The target is a type II toxin-antitoxin system HicA family toxin from Pleosporales.

Target sequence: MKVNKRSYGTLRAMFPNTPEERRKEVDWDVFVAALGEAGFAARSGGGSMVSFKERAGTGTIIFHKPHPTPKIDPIMLQSMGKRMNKWFRWHRGVFAVVEKGDLD

Starting nanobody, numbered sequentially along the chain: QVQLVESGGGSVQAGGSLRLSCAASGQISKFEQLGWFRQAPGKEREGVAALDTFLGRRYYADSVKGRFTVSLDNAKNTVYLQMNSLKPEDTALYYCAADEWWTPYLLRPESYAYWGQGTQVTVSA

Structure prediction before any mutation:
């Protein structure tokens, strides 16, 4: 999956390999955009629930927007990674950075 | 079933202004993203302006930034495109589009399931 540099850092932190990645905190809006670049569309589901749907498939997953601060702490981010691995077979190696020549 | 109906198209001279409207037959609040697209003869349909109610952001093609403004009136179930400083290059059939799902690609036609029939905008030199 090819994604921009910001999303790449976010998505790889769901499957951390370095101390910096294991400590990474991510804004909710950044996480949502990263999932969108990785092929998951979003829809509000009521309260803090947000549904994420595969654009190229039929799978869905629900994550809760954090309160009161809309930041995902590192433990929560890694837990989200485990769920994406279980249901969608995501792992650290499925992501790549979009190069200038990859546009369109 | 939701229907989108554009209005406000017409002919203007370069430098003029037009305001396009897109009325939804159902609750517009069910859509996470709404956009305006255009297609000139012999060209691909291209994104012009969009907004989302998911993150509360607005999006513009580089060719229209500073000239066009997208807005939403939930009470009237209507999205608007204010088009100022119009150029002959803005001549096209303009479409309203919407989707119940949000993506980061709001100016791409593939991101939208619901479409209007379009309204013609013609800008003469």
């Amino acid at each position: 999956m090819k994604v921009n540099k910001r999303s790449y850092g976010t998505l790889r932190a769901m499957f951390p390999n370095t101390p910096e990645e294991r400590r990474k905190e991510v804004d909710w809006d950044v996480f949502v955009a990263a999932l969108g670049e990785a092929g998951f569309a979003a829809r509000s589901g009521g309260g803090s629930m947000v549904s994420f749907k595969e654009r190229a498939g039929t799978g869905t997953i629900i994550f809760h927007k954090p309160h009161p601060t809309p930041k995902i702490d590192p433990i929560m981010l890694q837990s989200m990674g485990k769920r994406m691995n279980k249901w969608f077979r995501w792992h650290r190696g499925v992501f790549a950075v979009v190069e200038k020549g990859d546009l369109d | 079933q939701v229907q989108l109906v554009e209005s406000g198209g017409g002919s203007v001279q370069a430098g003029g202004s037009l305001r396009l409207s897109c009325a939804a037959s159902g609750q517009i609040s069910k859509f996470e993203q709404l956009g305006w697209f255009r297609q000139a003869p012999g060209k691909e349909r291209e994104g012009v302006a969009a907004l989302d109610t998911f993150l509360g952001r607005r999006y513009y093609a580089d060719s229209v930034k500073g000239r066009f403004t997208v807005s939403l009136d939930n009470a009237k179930n209507t999205v608007y495109l204010q088009m100022n400083s119009l150029k002959p290059e803005d001549t096209a059939l303009y479409y309203c589009a919407a989707d119940e799902w949000w993506t980061p690609y709001l100016l791409r036609p593939e991101s939208y399931a619901y479409w209007g029939q379009g309204t013609q905008v013609t800008v003469s030199a």

Every structure and every verdict on binding here comes from computation, with no experiment behind it.

We begin with F54→N, R57→L and W101→L in the nanobody. In CDR2, F54 rests against target V32, A42 and V50, and R57 forms a salt bridge with target D29. In CDR3, W101 lies across target A41, A42, R43, S51 and K53. Computed binding drops sharply, and no reliable bound arrangement emerges. Losing aromatic surface and a charge pair together could explain that, but we cannot divide the blame.

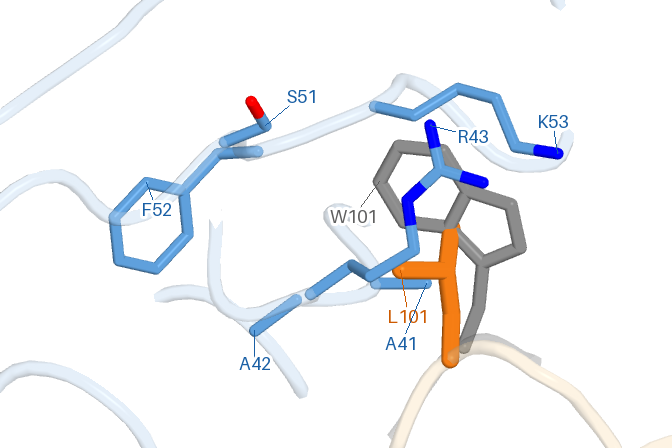
W101→L overlaid on the earlier pose near target A41–R43 and S51–K53, with the old side chain gray, the new one orange and target residues blue. Throughout, dashed lines are the polar contacts of just the one model drawn; only those that persist from model to model count as bonds in the text.

Back on the starting design, we try L55→Y, E110→Q and S111→T. Binder L55 touches target D29, E110 grazes target R55, and S111 has no lasting partner. The set is predicted to destabilize the complex severely. With no dependable placement of the nanobody, contacts cannot tell us why.

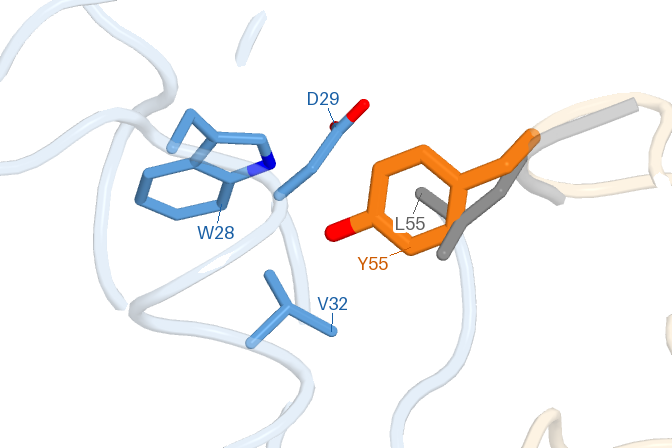
L55→Y overlaid on the earlier pose, beside target W28, D29 and V32.

The next round takes R57→L alone, replacing the arginine that pairs with target D29. This is predicted to impair binding greatly, and the bound position becomes uncertain. Leucine has no charge to offer an aspartate, so the salt bridge is probably an important anchor.

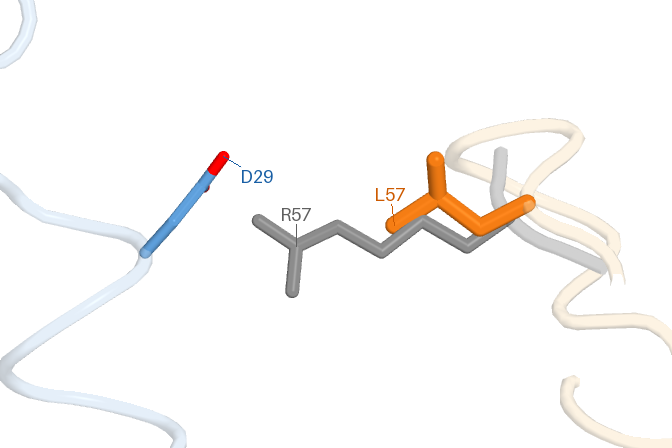
R57→L superimposed on the earlier pose, with target D29.

Now consider F54→L, P104→V and S111→A. Binder F54 covers target V32, A42 and V50, P104 sits against the target helix at G36, and S111 makes no regular contact. Computed binding goes far down, leaving no trustworthy pose. Leucine may cover the nonpolar patch less well than a ring, or removing proline may alter CDR3; this round cannot separate the two.

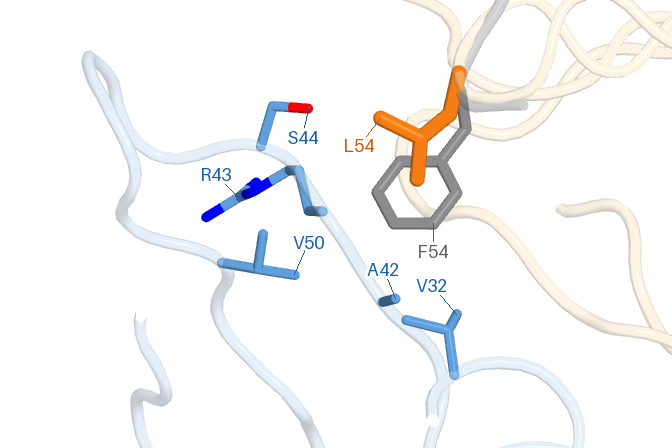
F54→L overlaid on the earlier pose, among target V32, A42, R43, S44 and V50.

We move to T103→H, E110→S and S111→A, all in CDR3. T103 leans on target R55, E110 only brushes it, and S111 has no steady partner. The mutations are predicted to destabilize the complex substantially. The new side chains keep much the same contacts. Elsewhere, binder Y105 gains a hydrogen bond to target E37, while binder E32 loses one to target S44. These small shifts do not readily explain so large a loss.

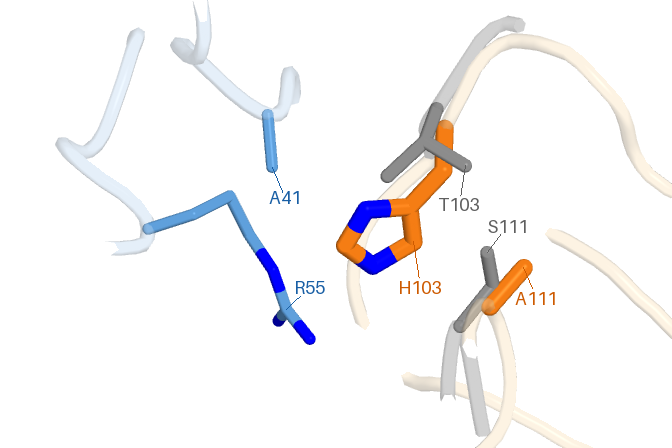
T103→H and S111→A, shown with target A41 and R55.

What about F54→H by itself, on the patch formed by target V32, A42 and V50? Computed binding falls steeply. The histidine keeps V50 and hydrogen-bonds to target S44, but gives up V32 and A42, while binder Y105 settles against target R55. A smaller, more polar ring apparently cannot repay the lost nonpolar contact with a hydrogen bond.

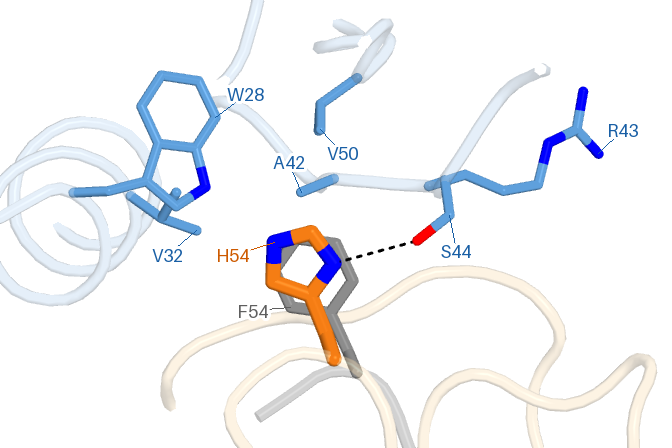
F54→H among target W28, V32, A42, R43, S44 and V50.

Next is W102→Y. This binder tryptophan presses on target V32, A33 and A42, and its backbone hydrogen-bonds to the backbone of A42. The swap is predicted to impair binding severely. Tyrosine preserves the backbone bond and the contacts with V32 and A42, but no longer reaches A33. The larger indole ring probably fills the space between the target's helix and strand more completely.

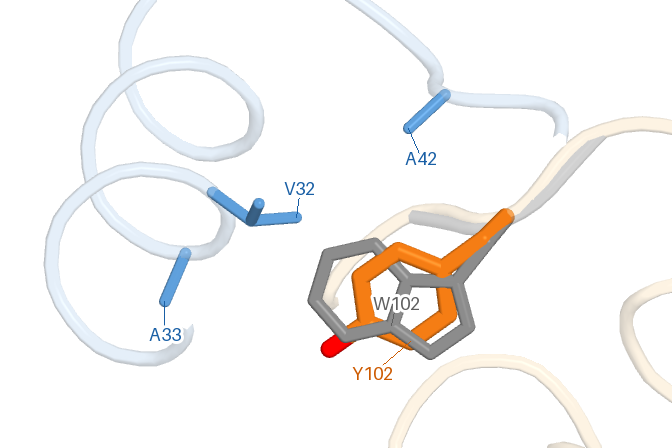
W102→Y beside target V32, A33 and A42.

Its neighbor follows, with W101→S. The tryptophan spans the target strands, touching A41, A42, R43, S51 and K53. Computed binding goes down a long way, and the nanobody has no well-defined seat. Serine is far too short to cover that surface, which suggests that the broad ring is a central support.

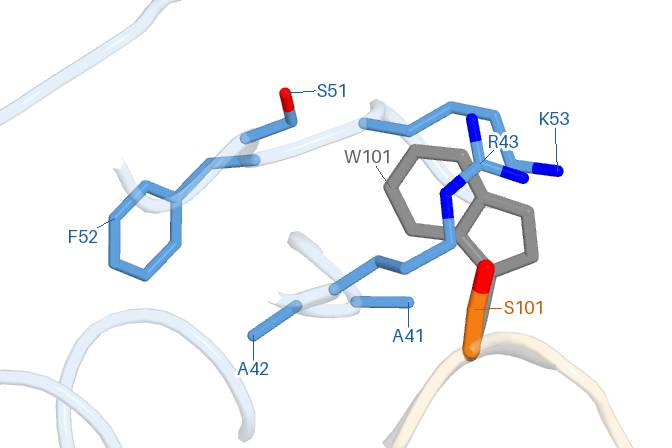
W101→S overlaid on the earlier pose, against target A41–R43 and S51–K53.

Still on the starting design, we combine W101→Q, Y105→Q and E110→A. Binder W101 covers those same strands, Y105 skims target G36, E37 and R55, and E110 lightly meets R55. The combination is predicted to destabilize the complex greatly and yields no reliable pose. Glutamine lacks a flat aromatic face, so the result fits the serine round, though the other mutations may contribute.

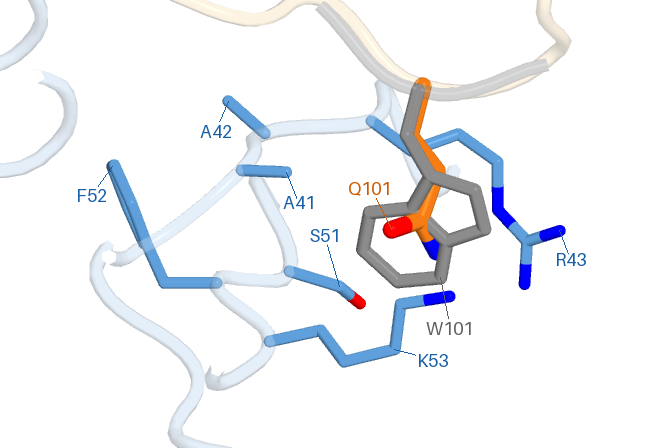
W101→Q superimposed on the earlier pose, with target A41–R43 and S51–K53.

We return to CDR2 for L55→F, where the leucine touches target D29. Computed binding goes up, and this becomes the best design so far. Phenylalanine keeps D29 and extends to target V32, while neighboring binder F54 picks up target R43. The larger ring likely widens the nonpolar contact along the helix. We carry F55 forward.

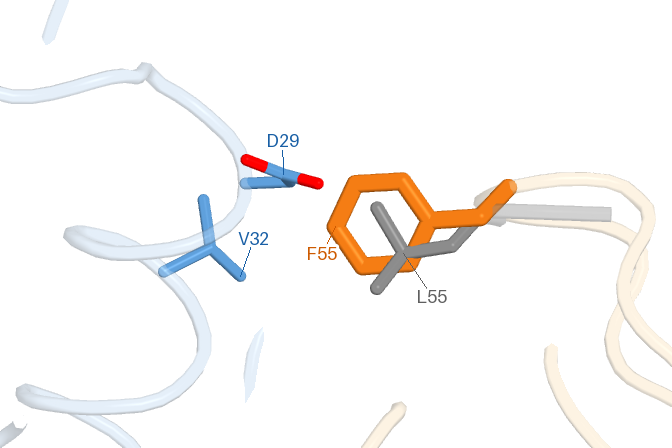
L55→F next to target D29 and V32.

On that background come W101→Y, R108→K and E110→L. Binder W101 lies over the target strands, R108 just reaches target L103, and E110 now makes a backbone hydrogen bond to target R55. These mutations are predicted to impair binding heavily, with no dependable pose to inspect. Even tyrosine may be too small to replace this tryptophan, although that mutation is not tested alone.

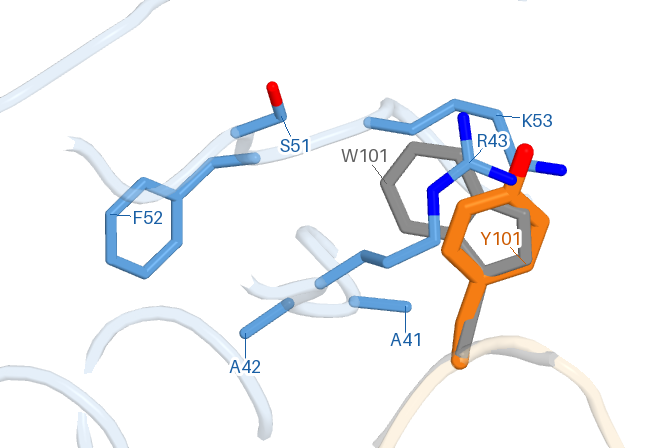
W101→Y overlaid on the earlier pose, near target A41–R43 and S51–K53.

Then we try Y105→R, at a binder tyrosine that rests against target E37 in the best design so far. The mutation is predicted to stabilize the complex, and we keep it alongside F55. Arginine forms a salt bridge with E37; nearby, binder T103 gains contact with target A41, and binder P104 with target A33. A positive charge plausibly suits this acidic spot better and helps seat the loop.

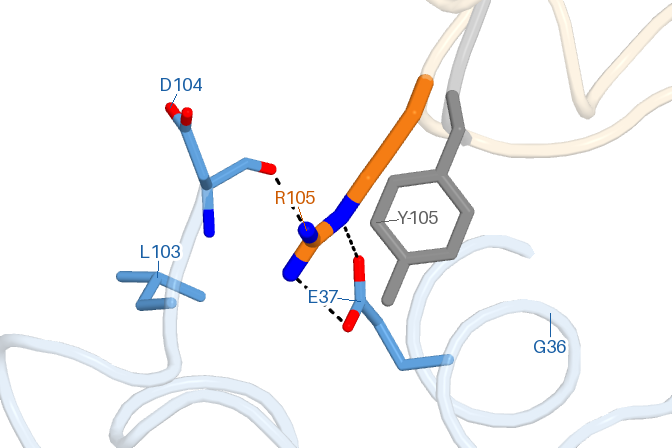
Y105→R with target G36, E37, L103 and D104.

Over in CDR1, the mutation is E32→Q. The glutamate lies against target R43 and hydrogen-bonds to the backbone of target S44. Computed binding is essentially unchanged, so E32 stays for now. Glutamine makes the same contacts, and binder F54 adds one with S44. The negative charge seems dispensable here.

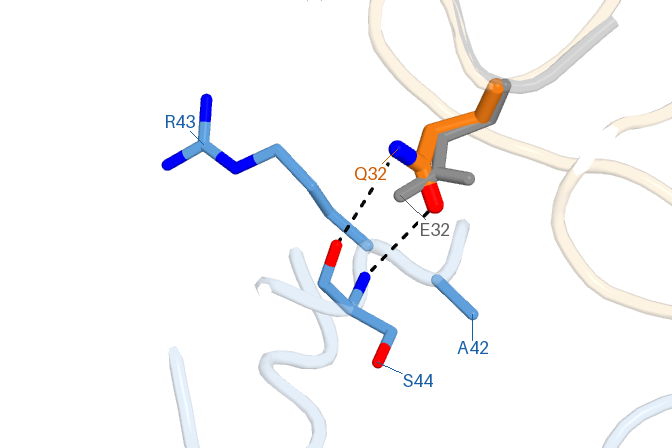
E32→Q beside target A42, R43 and S44.

Now T103→H appears alone, at a threonine touching target A41 and R55. It is predicted neither to improve nor to impair binding appreciably, and is not adopted. Histidine holds on to A41 but loses R55. The position appears to have room for a ring, with no evident gain from it alone.

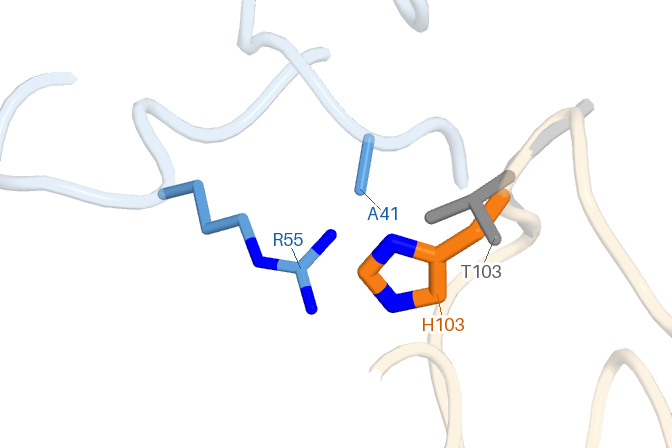
T103→H near target A41 and R55.

The following round joins E32→Q, T103→H and P104→V. Binder E32 contacts target R43 and S44, T103 meets target A41 and R55, and P104 sits along target A33, G36 and E37. Together they are predicted to improve binding, and all three enter the best design so far.

Each new residue keeps its predecessor's partners, and binder F54 gains target S44. Meanwhile, binder E100 loses its salt bridge to target R43, W102 loses target A33, and E110 loses its backbone bond to target R55. Those contacts do not explain the gain. Valine may let the loop fit the helix more comfortably, but it is never tested alone, so the credit belongs to the combination.

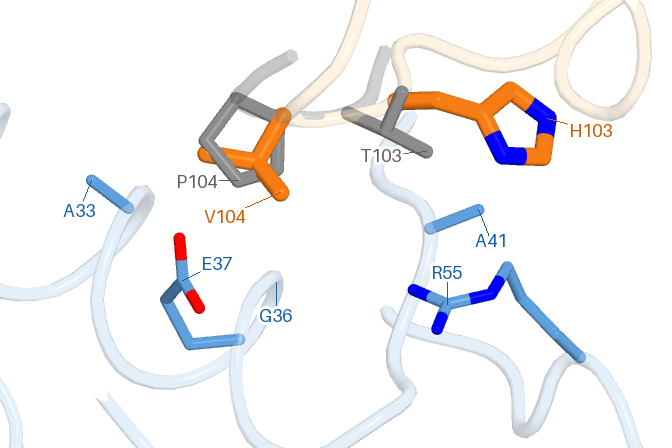
P104→V and T103→H with target A33, G36, E37, A41 and R55.

From there we test R108→K, where the arginine makes only glancing contact with target D104. Computed binding holds about level, and R108 remains. Lysine does form a salt bridge with D104, but that is the last residue of the target chain, where a charge pair may be too exposed and mobile to add much.

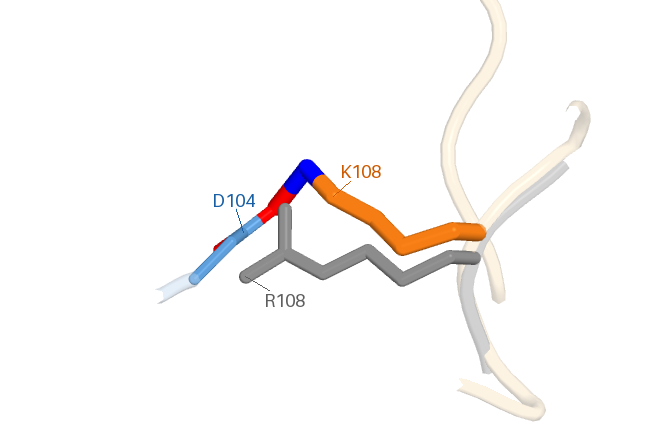
R108→K beside target D104.

Next comes F54→Q, replacing a ring that now touches target V32, A42, R43, S44 and V50. Computed binding goes down. Glutamine only skims those residues and target W28, although binder E100 regains its salt bridge with R43 and binder W102 returns to target A33. A flexible polar chain is probably a poor match for this largely nonpolar patch.

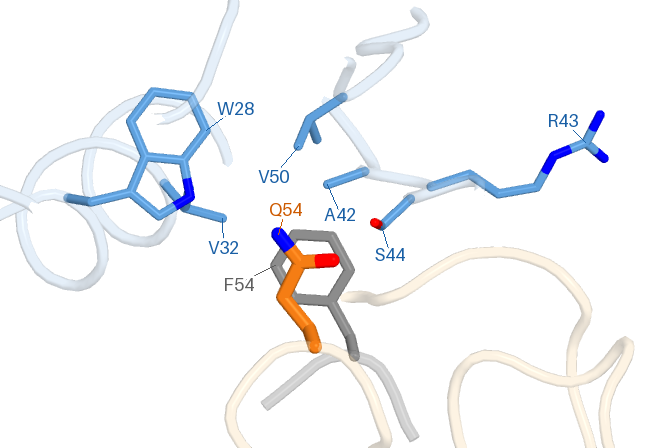
F54→Q among target W28, V32, A42, R43, S44 and V50.

Another round brings F54→W, W101→L and W102→L. Binder F54 occupies that same patch, W101 covers target A41 to R43 and S51 to K53, and W102 meets target V32 and A42. The set is predicted to destabilize the complex drastically, and no convincing pose remains. Shrinking both tryptophans is a likely cause, given the earlier single mutations; the effect of W54 itself is unknown.

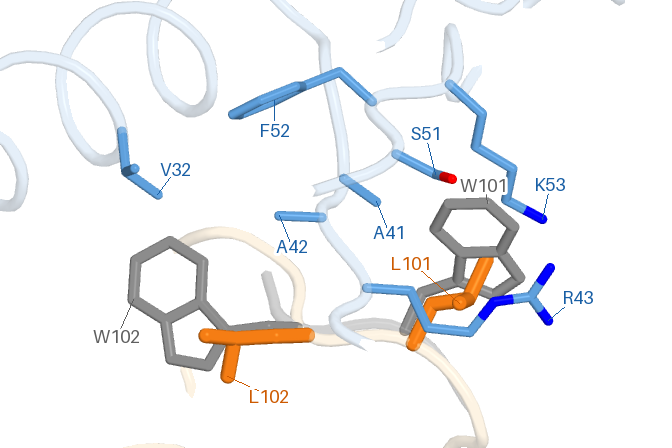
W101→L and W102→L overlaid on the earlier pose, with target V32, A41–R43 and S51–K53.

With F54→Y, we add a hydroxyl to the ring that contacts target V32, A42, R43, S44 and V50. This is predicted to impair binding, so phenylalanine stays. Tyrosine hydrogen-bonds to target W28 but loses A42 and R43. Binder E100 again pairs with R43, and target A33 gains binder W102 while losing binder V104. Accommodating the hydroxyl may draw the ring away from its better position.

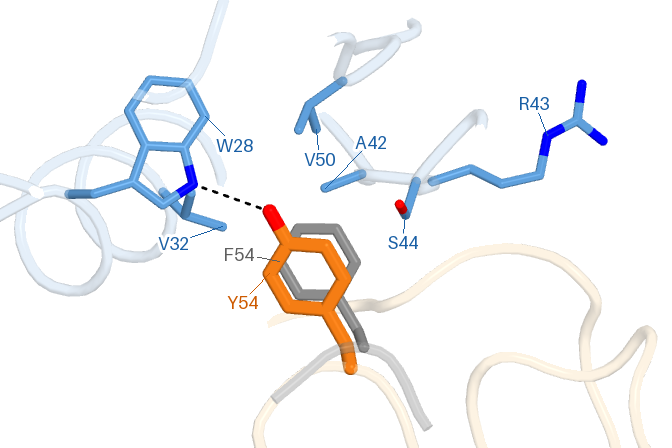
F54→Y among target W28, V32, A42, R43, S44 and V50.

The best design overall therefore carries E32→Q, L55→F, T103→H, P104→V and Y105→R. Its computed binding is far above that of the starting nanobody, and its interface is predicted with confidence.

Final sequence: QVQLVESGGGSVQAGGSLRLSCAASGQISKFQQLGWFRQAPGKEREGVAALDTFFGRRYYADSVKGRFTVSLDNAKNTVYLQMNSLKPEDTALYYCAADEWWHVRLLRPESYAYWGQGTQVTVSA

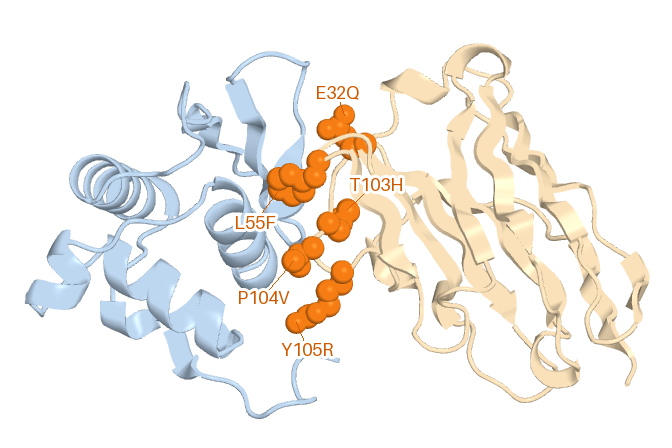
The whole final complex, with the target pale blue, the binder pale orange and the side chains that differ from the start as orange spheres.

So what does this target want from a binder? The predictions favor an aromatic core: binder W101 across the target strands, W102 against target V32 and A42 with its backbone bond to A42, F54 on the patch around target V32, A42 and V50, and F55 against target D29 and V32. Around that core they favor positive charges facing the acidic helix, with binder R57 paired to target D29 and binder R105 to target E37.

They also favor binder Q32, H103 and V104 as a group, supplying a hydrogen bond to the backbone of target S44, a ring against target A41 and R55, and a compact nonpolar side chain on the helix.

What the predictions discourage is shrinking either tryptophan, removing the charge at binder position 57, or making position 54 more polar, even when that buys a hydrogen bond. An extra salt bridge to the target's tail brings no clear computed benefit, so a new contact should be judged by where it sits and what it displaces.